Client: The target is 2-amino-4-hydroxy-6-hydroxymethyldihydropteridine pyrophosphokinase from Pseudomonadota.

Target sequence: MPQILLSLGSNIEPERNLRLAVRALREQFGQLSLSPVYRTPAVGFDGPSFLNLVAACQSGQSAAAIGKRLKALEDELGRSRGGAKFSSRSIDIDLLTYGDLCAGQGGPNIPRDEILRYAFVLKPLADLVGGQRHPCLKKTYAELWQAFGVTQEPSPVSFDWTGL

Starting nanobody, numbered sequentially: QVQLQESGGGLVQPGGSLRLSCAASGDISRFLLMGWYRQSPGKQRELVATIFNRGGALHVYSVKGRFTISRENAKNAWYLQMNSLKPEDTGVYYCHAFSYSNRDSWGQGTQVTVSS

A model of the two together, with the target as the first chain:
Amino acid sequence: MPQILLSLGSNIEPERNLRLAVRALREQFGQLSLSPVYRTPAVGFDGPSFLNLVAACQSGQSAAAIGKRLKALEDELGRSRGGAKFSSRSIDIDLLTYGDLCAGQGGPNIPRDEILRYAFVLKPLADLVGGQRHPCLKKTYAELWQAFGVTQEPSPVSFDWTGL
Amino acid sequence: QVQLQESGGGLVQPGGSLRLSCAASGDISRFLLMGWYRQSPGKQRELVATIFNRGGALHVYSVKGRFTISRENAKNAWYLQMNSLKPEDTGVYYCHAFSYSNRDSWGQGTQVTVSS
Repeated sequence: MPQILLSLGSNIEPERNLRLAVRALREQFGQLSLSPVYRTPAVGFDGPSFLNLVAACQSGQSAAAIGKRLKALEDELGRSRGGAKFSSRSIDIDLLTYGDLCAGQGGPNIPRDEILRYAFVLKPLADLVGGQRHPCLKKTYAELWQAFGVTQEPSPVSFDWTGL
Repeated sequence: QVQLQESGGGLVQPGGSLRLSCAASGDISRFLLMGWYRQSPGKQRELVATIFNRGGALHVYSVKGRFTISRENAKNAWYLQMNSLKPEDTGVYYCHAFSYSNRDSWGQGTQVTVSS
């Protein structure tokens, strides 16, 4: 079964919403490995900080089917925040990779460009699966992190996963 | 807003070489990463190579060992040296940059045709 890598993020009640998301993902996908959680400040805007992490699991479903399930899950978790209208910012769950699939731009955006663009994606990814290679590149995620070359590393935070 | 301009495309025979250049209208130290994409006939635009401002170069598997991305900060430019060209390398090549301010910049594209 292909390994899938997921990006999780929230800036609205992030402790509560990330716990709900991880519980729901475990119910749908089974065993789920989690990276450390990182705080990402809102840059250039007034807004709450994000909490971000990466998760790994295996799935026999297609990348398209997984995308639909993740979208449905985002909608369900947003609806449970209590309202007829969803907040699309309560939780973001994105499929980053699907096995060794290296799709072209215009097909499924897999591997996600965000892996190479944002420290808040790449750092937790390197923590979790640093020895694995990016599907399109001949570099491990640990090597990609070193090549990224930040001057200020993302700040890890303690996160309470008890009761999950 | 930074403008990007490609040059160096053309017609070349299989096994030949070309060097693409991307000139930026401003200081490239503002970019987190700079790179090259290509769009082959009947296919979608795809990453070819990228170089981080503070790190190393990355190449997709299909061009590893044949293409080399490099940069020249003093000239506000980066390059794609393409060796051992194959017909499947034919396409429009775009330079690309992504800034620390989360903005993409794209060139207009230059045609590379590998044909006998």

Consultant: All structures and binding outcomes here are predictions from computer models, not measurements.

Client: Imagine Leu32→Pro in the binder's CDR1, where leucine rests against the target's Arg117 and Phe148. How does affinity compare with the starting design, our first reference?

Consultant: Predicted affinity is far lower, with no convincing bound arrangement. Proline probably restricts the loop while giving up leucine's hydrophobic reach.

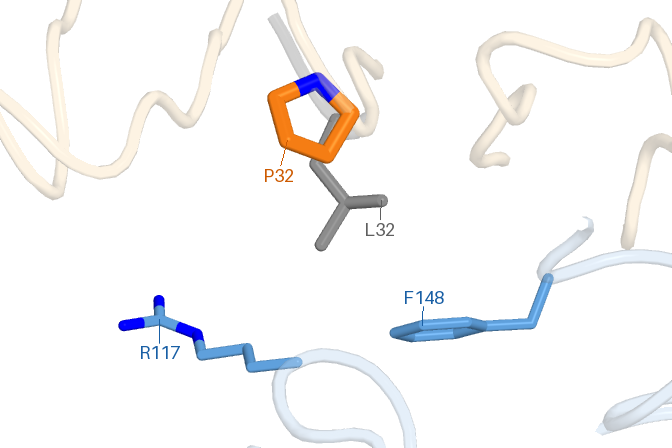
Leu32→Pro beside target Arg117 and Phe148, with the old side chain gray, the new one orange and target residues blue. In every panel, a dashed line is a polar contact in that particular model; the description keeps to bonds found in a majority of the models.

Client: In CDR3, Phe98 lies against the target's Arg117 and Tyr118, and Asp104 forms a salt bridge with Arg117. Is Phe98→Asp with Asp104→Val likely to hurt?

Consultant: Yes, badly: the models find no reliable pose. An aromatic contact and the original salt bridge go together, so neither change can be blamed individually.

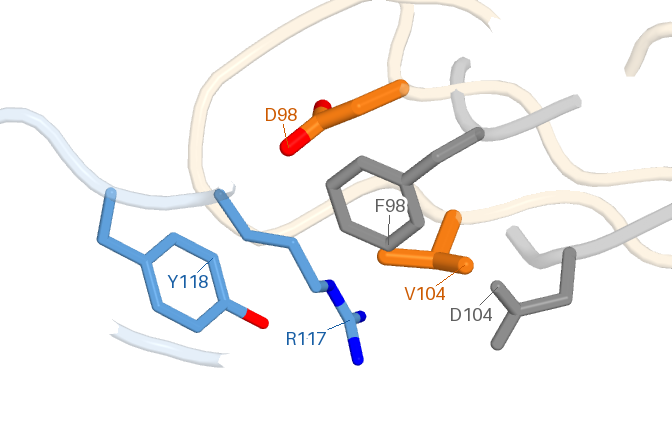
Phe98→Asp and Asp104→Val with target Arg117 and Tyr118.

Client: Arg54 in CDR2 contacts the target's Gly149 and Thr151, while Asn102 in CDR3 grazes its Tyr118. Is Arg54→Ser with Asn102→Phe a gain-of-binding mutant?

Consultant: Yes, it gains predicted binding and becomes the reference. Ser54 hydrogen-bonds to the target backbone at Ala147 and Phe148 and still touches Gly149, while Phe102 makes no lasting contact. The binder's Tyr100 now bonds to the Arg117 backbone and meets Tyr118, to which the binder's Arg103 also bonds. A short hydroxyl side chain plausibly suits that exposed backbone, but the two changes share the credit.

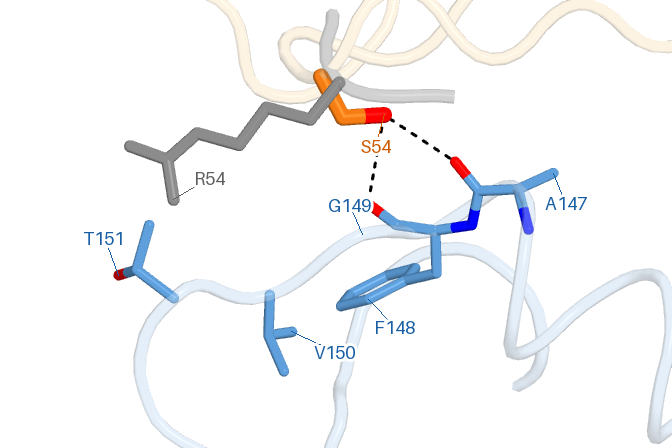
Arg54→Ser beside target Ala147, Phe148, Gly149 and Thr151.

Client: Is Tyr100→His neutral, given that this CDR3 tyrosine bonds to the target's Arg117 backbone and leans on Tyr118?

Consultant: No, it's predicted to be beneficial, and we carry it forward. Histidine keeps both contacts. The binder's Leu32 gains contact with the target's Phe148, while its Arg103 loses the bond to Tyr118. The smaller polar ring may fit more comfortably.

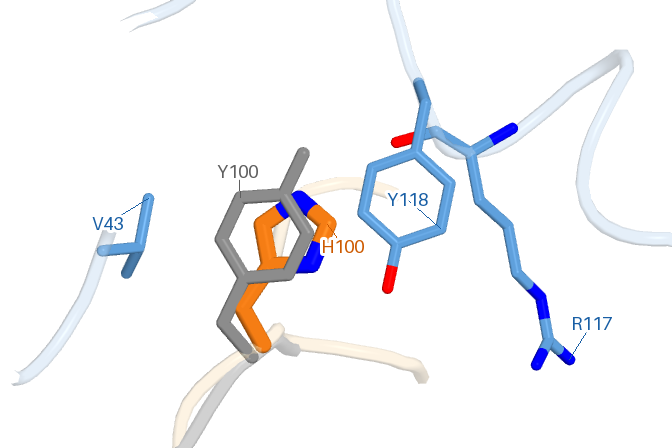
Tyr100→His beside target Arg117 and Tyr118.

Client: In CDR2, Phe52 sits against the target's Leu116, Ala147 and Phe148, and Leu58 against Lys139, Leu144 and Ala147. Does Phe52→Leu with Leu58→Ile reduce affinity?

Consultant: Yes, predicted affinity falls sharply, and no dependable complex emerges. Both replacements are hydrophobic, so shape probably matters here, though this pair can't show which change is responsible.

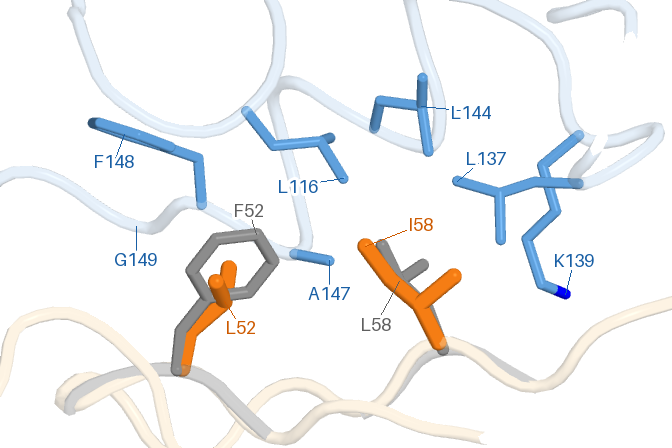
Phe52→Leu and Leu58→Ile with target Leu116, Lys139, Leu144, Ala147 and Phe148.

Client: Suppose the only difference from the reference is Phe98→Tyr, at the ring against the target's Arg117. How does affinity compare?

Consultant: It's predicted to be lower. Tyrosine still meets Arg117, but the binder's His100 loses its bond to that residue's backbone. The added hydroxyl may nudge CDR3 out of position.

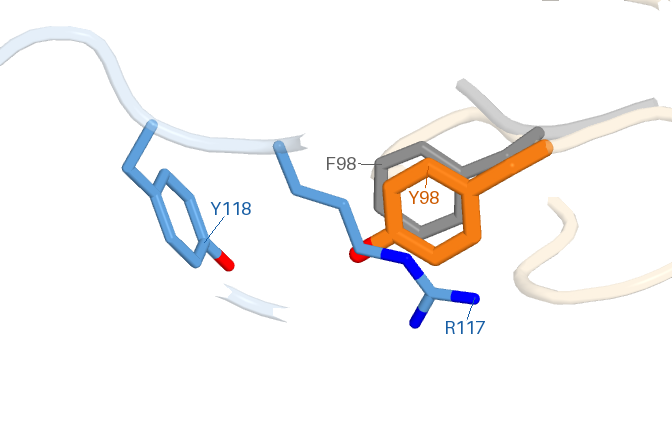
Phe98→Tyr beside target Arg117 and Tyr118.

Client: His100 bonds to the target's Arg117 backbone and touches Tyr118. Would His100→Trp hurt?

Consultant: Yes, the expected loss is large, with no trustworthy pose. Tryptophan can donate a hydrogen bond, but its double ring may be too bulky to place it properly.

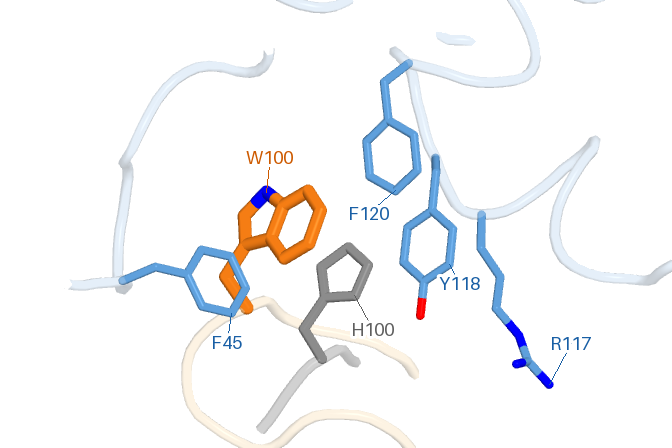
His100→Trp with target Phe45, Arg117, Tyr118 and Phe120.

Client: Should Leu58→Asn, at the contact with the target's Lys139, Leu144 and Ala147, count as a gain?

Consultant: No, it loses much of its predicted binding and has no well-defined placement. A polar amide is probably a poor partner for this largely nonpolar patch.

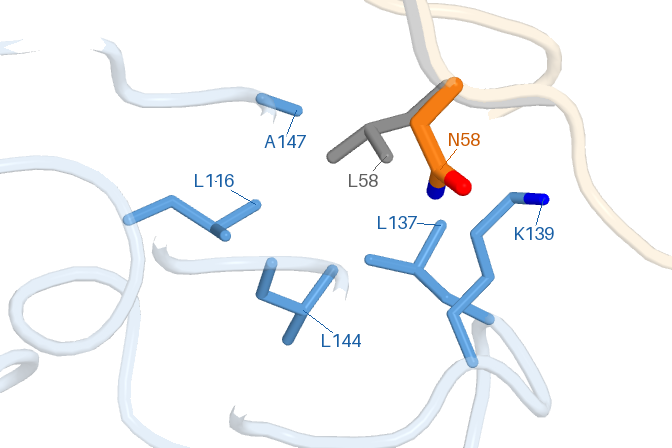
Leu58→Asn with target Lys139, Leu144 and Ala147.

Client: His96, at the base of CDR3, only brushes the target's Arg117. Is His96→Tyr neutral?

Consultant: No, it's strongly detrimental in the models, which settle on no pose. So faint a contact doesn't explain that. The larger ring might disturb neighboring binder side chains.

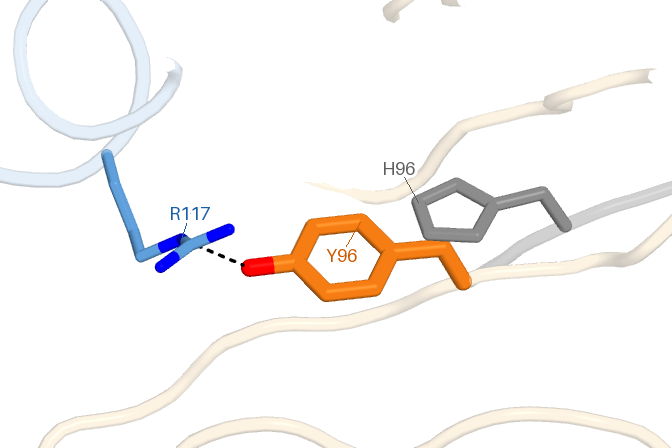
His96→Tyr near target Arg117.

Client: Does Phe98→Val, replacing the ring against the target's Arg117, reduce affinity?

Consultant: Yes, computed affinity drops steeply, leaving no credible complex. A flat aromatic face can lie along arginine's charged group, and valine probably lacks both the shape and the reach.

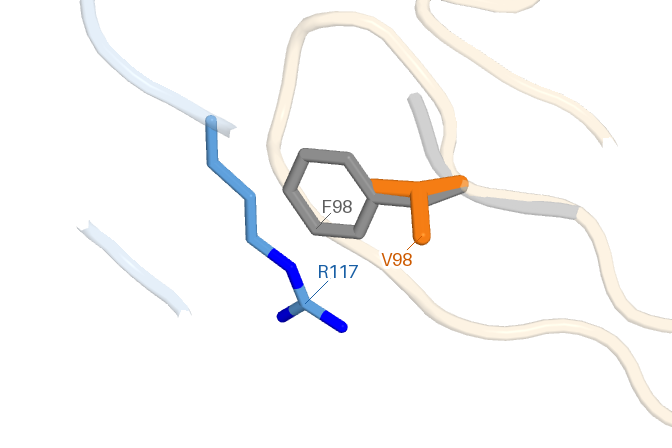
Phe98→Val beside target Arg117.

Client: Picture Leu58→Asp, where leucine meets the target's Lys139, Leu144 and Ala147. How does that compare?

Consultant: Predicted affinity is far below the reference, without a reliable pose. Pairing with Lys139 might seem attractive, but the leucine probably uses that lysine's hydrocarbon stem, and covering a charge beside Leu144 would be costly.

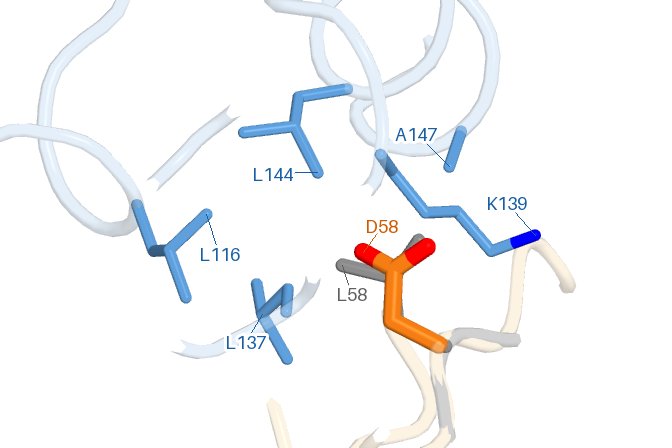
Leu58→Asp with target Lys139, Leu144 and Ala147.

Client: Is His100→Phe likely to hurt, where histidine touches the target's Tyr118 and bonds to the Arg117 backbone?

Consultant: Yes, severely, according to the models, and the placement becomes uncertain. Phenylalanine has no side-chain hydrogen-bond donor. Alongside tyrosine and tryptophan, it suggests this position needs both a donor and a ring of modest size.

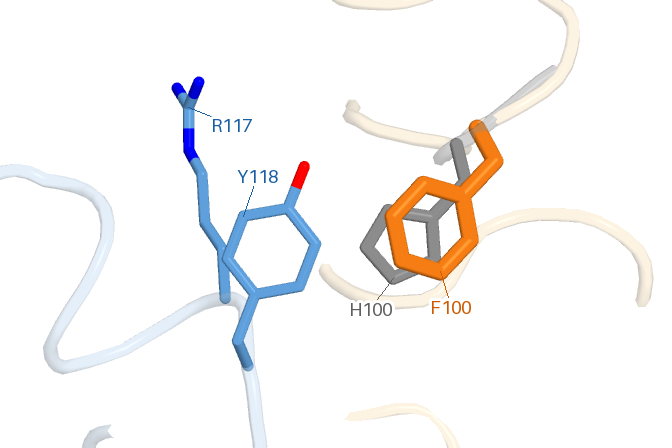
His100→Phe beside target Arg117 and Tyr118.

Client: Does Phe98→Ile gain binding at the contact with the target's Arg117?

Consultant: No, it suffers a large predicted loss, with no convincing pose. Isoleucine is larger than valine but fares similarly, suggesting that hydrophobicity can't replace the aromatic face.

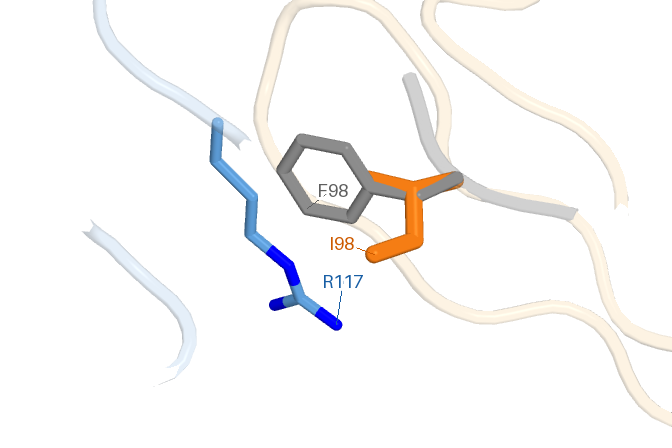
Phe98→Ile beside target Arg117.

Client: Gly56 in CDR2 just skims the target's Ala147. Is Gly56→Phe neutral?

Consultant: No, it's predicted to be detrimental. The ring settles against Ala147, and CDR3 picks up contacts with the target's Arg117 and Tyr118. However, the binder's Phe52 leaves Leu116, Ser54 loses its bond to Phe148, and Leu58 leaves Ala147. The added bulk seems to pry CDR2 away from its established partners.

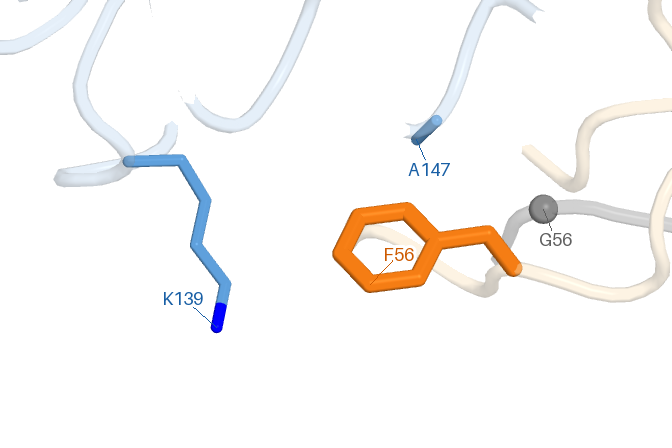
Gly56→Phe with target Lys139 and Ala147.

Client: Asp104 makes the salt bridge to the target's Arg117. Does Asp104→Leu reduce affinity?

Consultant: Yes, expected affinity plunges and no dependable pose remains. Leucine can't balance arginine's charge. With this change isolated, the salt bridge looks important in its own right.

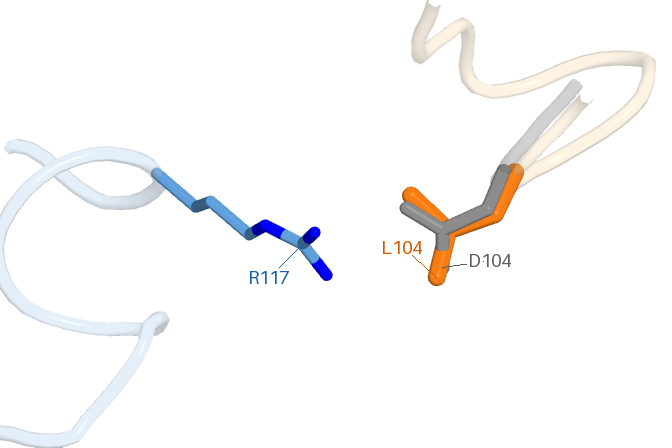
Asp104→Leu beside target Arg117.

Client: Imagine Leu58→Ile alone, again facing the target's Lys139, Leu144 and Ala147. How does affinity compare?

Consultant: Predicted affinity is higher, making this the reference. Isoleucine keeps all three contacts, although the binder's framework residues Gln44 and Arg45 lose hydrogen bonds to the target backbone at Gly107 and Gln105, respectively. The contacts don't explain the gain, but the different branching may fit better. This also points to Phe52→Leu as the likely problem in the earlier pair.

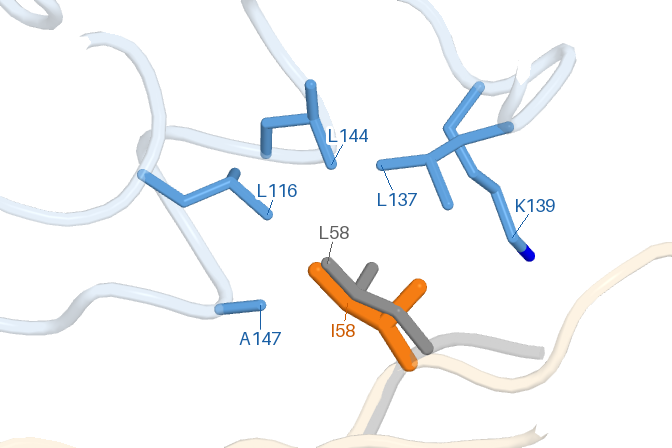
Leu58→Ile with target Lys139, Leu144 and Ala147.

Client: Leu33 in CDR1 lightly touches the target's Leu116, and Ala57 in CDR2 grazes its Ala147. Would Leu33→Phe with Ala57→Ser hurt?

Consultant: Yes, the modelled loss is large, with no credible bound arrangement. Crowding by the ring or added polarity from serine could be responsible, but these slight contacts don't settle it.

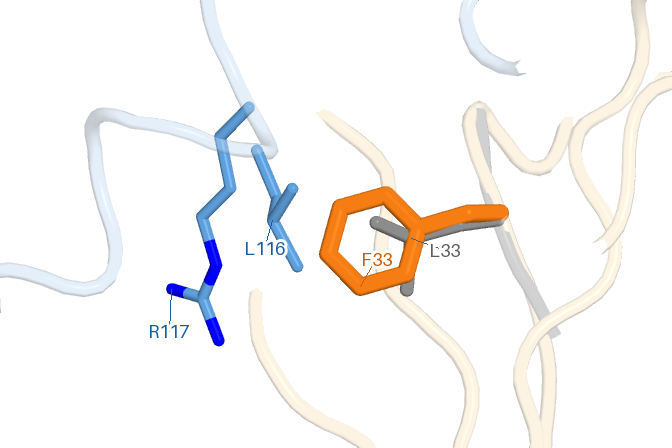
Leu33→Phe with target Leu116 and Arg117.

Client: Ser54 bonds to the target backbone at Ala147 and Phe148 and touches Gly149. Should Ser54→Val count as a gain?

Consultant: No, it loses predicted binding heavily and has no reliable pose. Valine removes the hydroxyl and probably presses a branched, nonpolar group against polar backbone atoms, which the original flexible arginine could avoid.

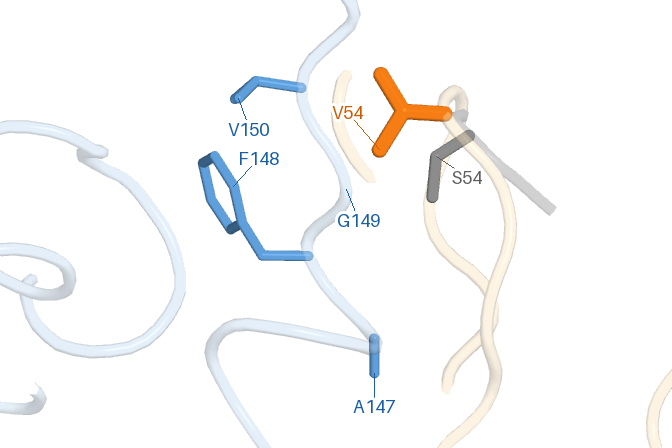
Ser54→Val beside target Ala147, Phe148 and Gly149.

Client: Which design comes out best overall?

Consultant: The one carrying Arg54→Ser, Leu58→Ile, Tyr100→His and Asn102→Phe. It is predicted to bind far better than the start, and its modelled interface is well defined.

Final sequence: QVQLQESGGGLVQPGGSLRLSCAASGDISRFLLMGWYRQSPGKQRELVATIFNSGGAIHVYSVKGRFTISRENAKNAWYLQMNSLKPEDTGVYYCHAFSHSFRDSWGQGTQVTVSS

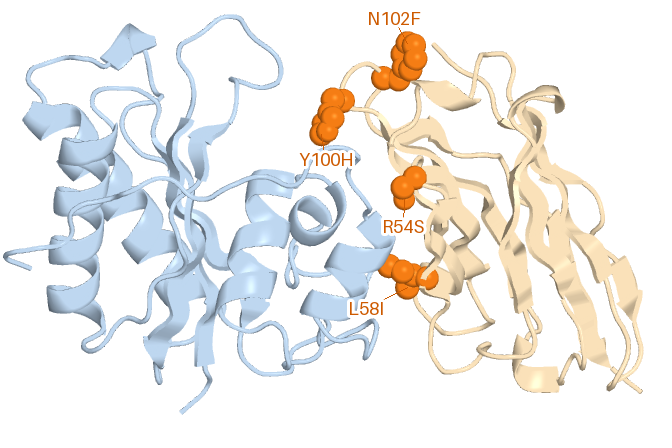
The whole final complex, with the target pale blue, the binder pale orange and side chains that differ from the start as orange spheres.

Client: What does this target want from a binder?

Consultant: The predictions favor a grip on two neighboring areas. Around the target's Arg117 and Tyr118, they favor three kinds of binder side chain together: phenylalanine at 98 against the arginine, aspartate at 104 to pair with its charge, and histidine at 100 to bond to its backbone while touching the tyrosine. The binder's Leu32 spans Arg117 and Phe148, linking this area to the next.

Across the target's Leu116, Leu144, Ala147 and Phe148, they favor closely fitted hydrophobic groups: phenylalanine at binder position 52, though it is never changed alone, and isoleucine at 58. A small hydrogen-bonding serine at 54 suits the adjoining target backbone. Phe102 is carried along with no demonstrated role.

The predictions argue against proline at binder position 32, polar or charged groups at 58, nonaromatic residues or an added hydroxyl at 98, phenylalanine or tryptophan at 100, valine at 54, and losing the acid at 104. They also discourage extra bulk at 56 and 96, where a faint contact doesn't appear to mean there is room to spare.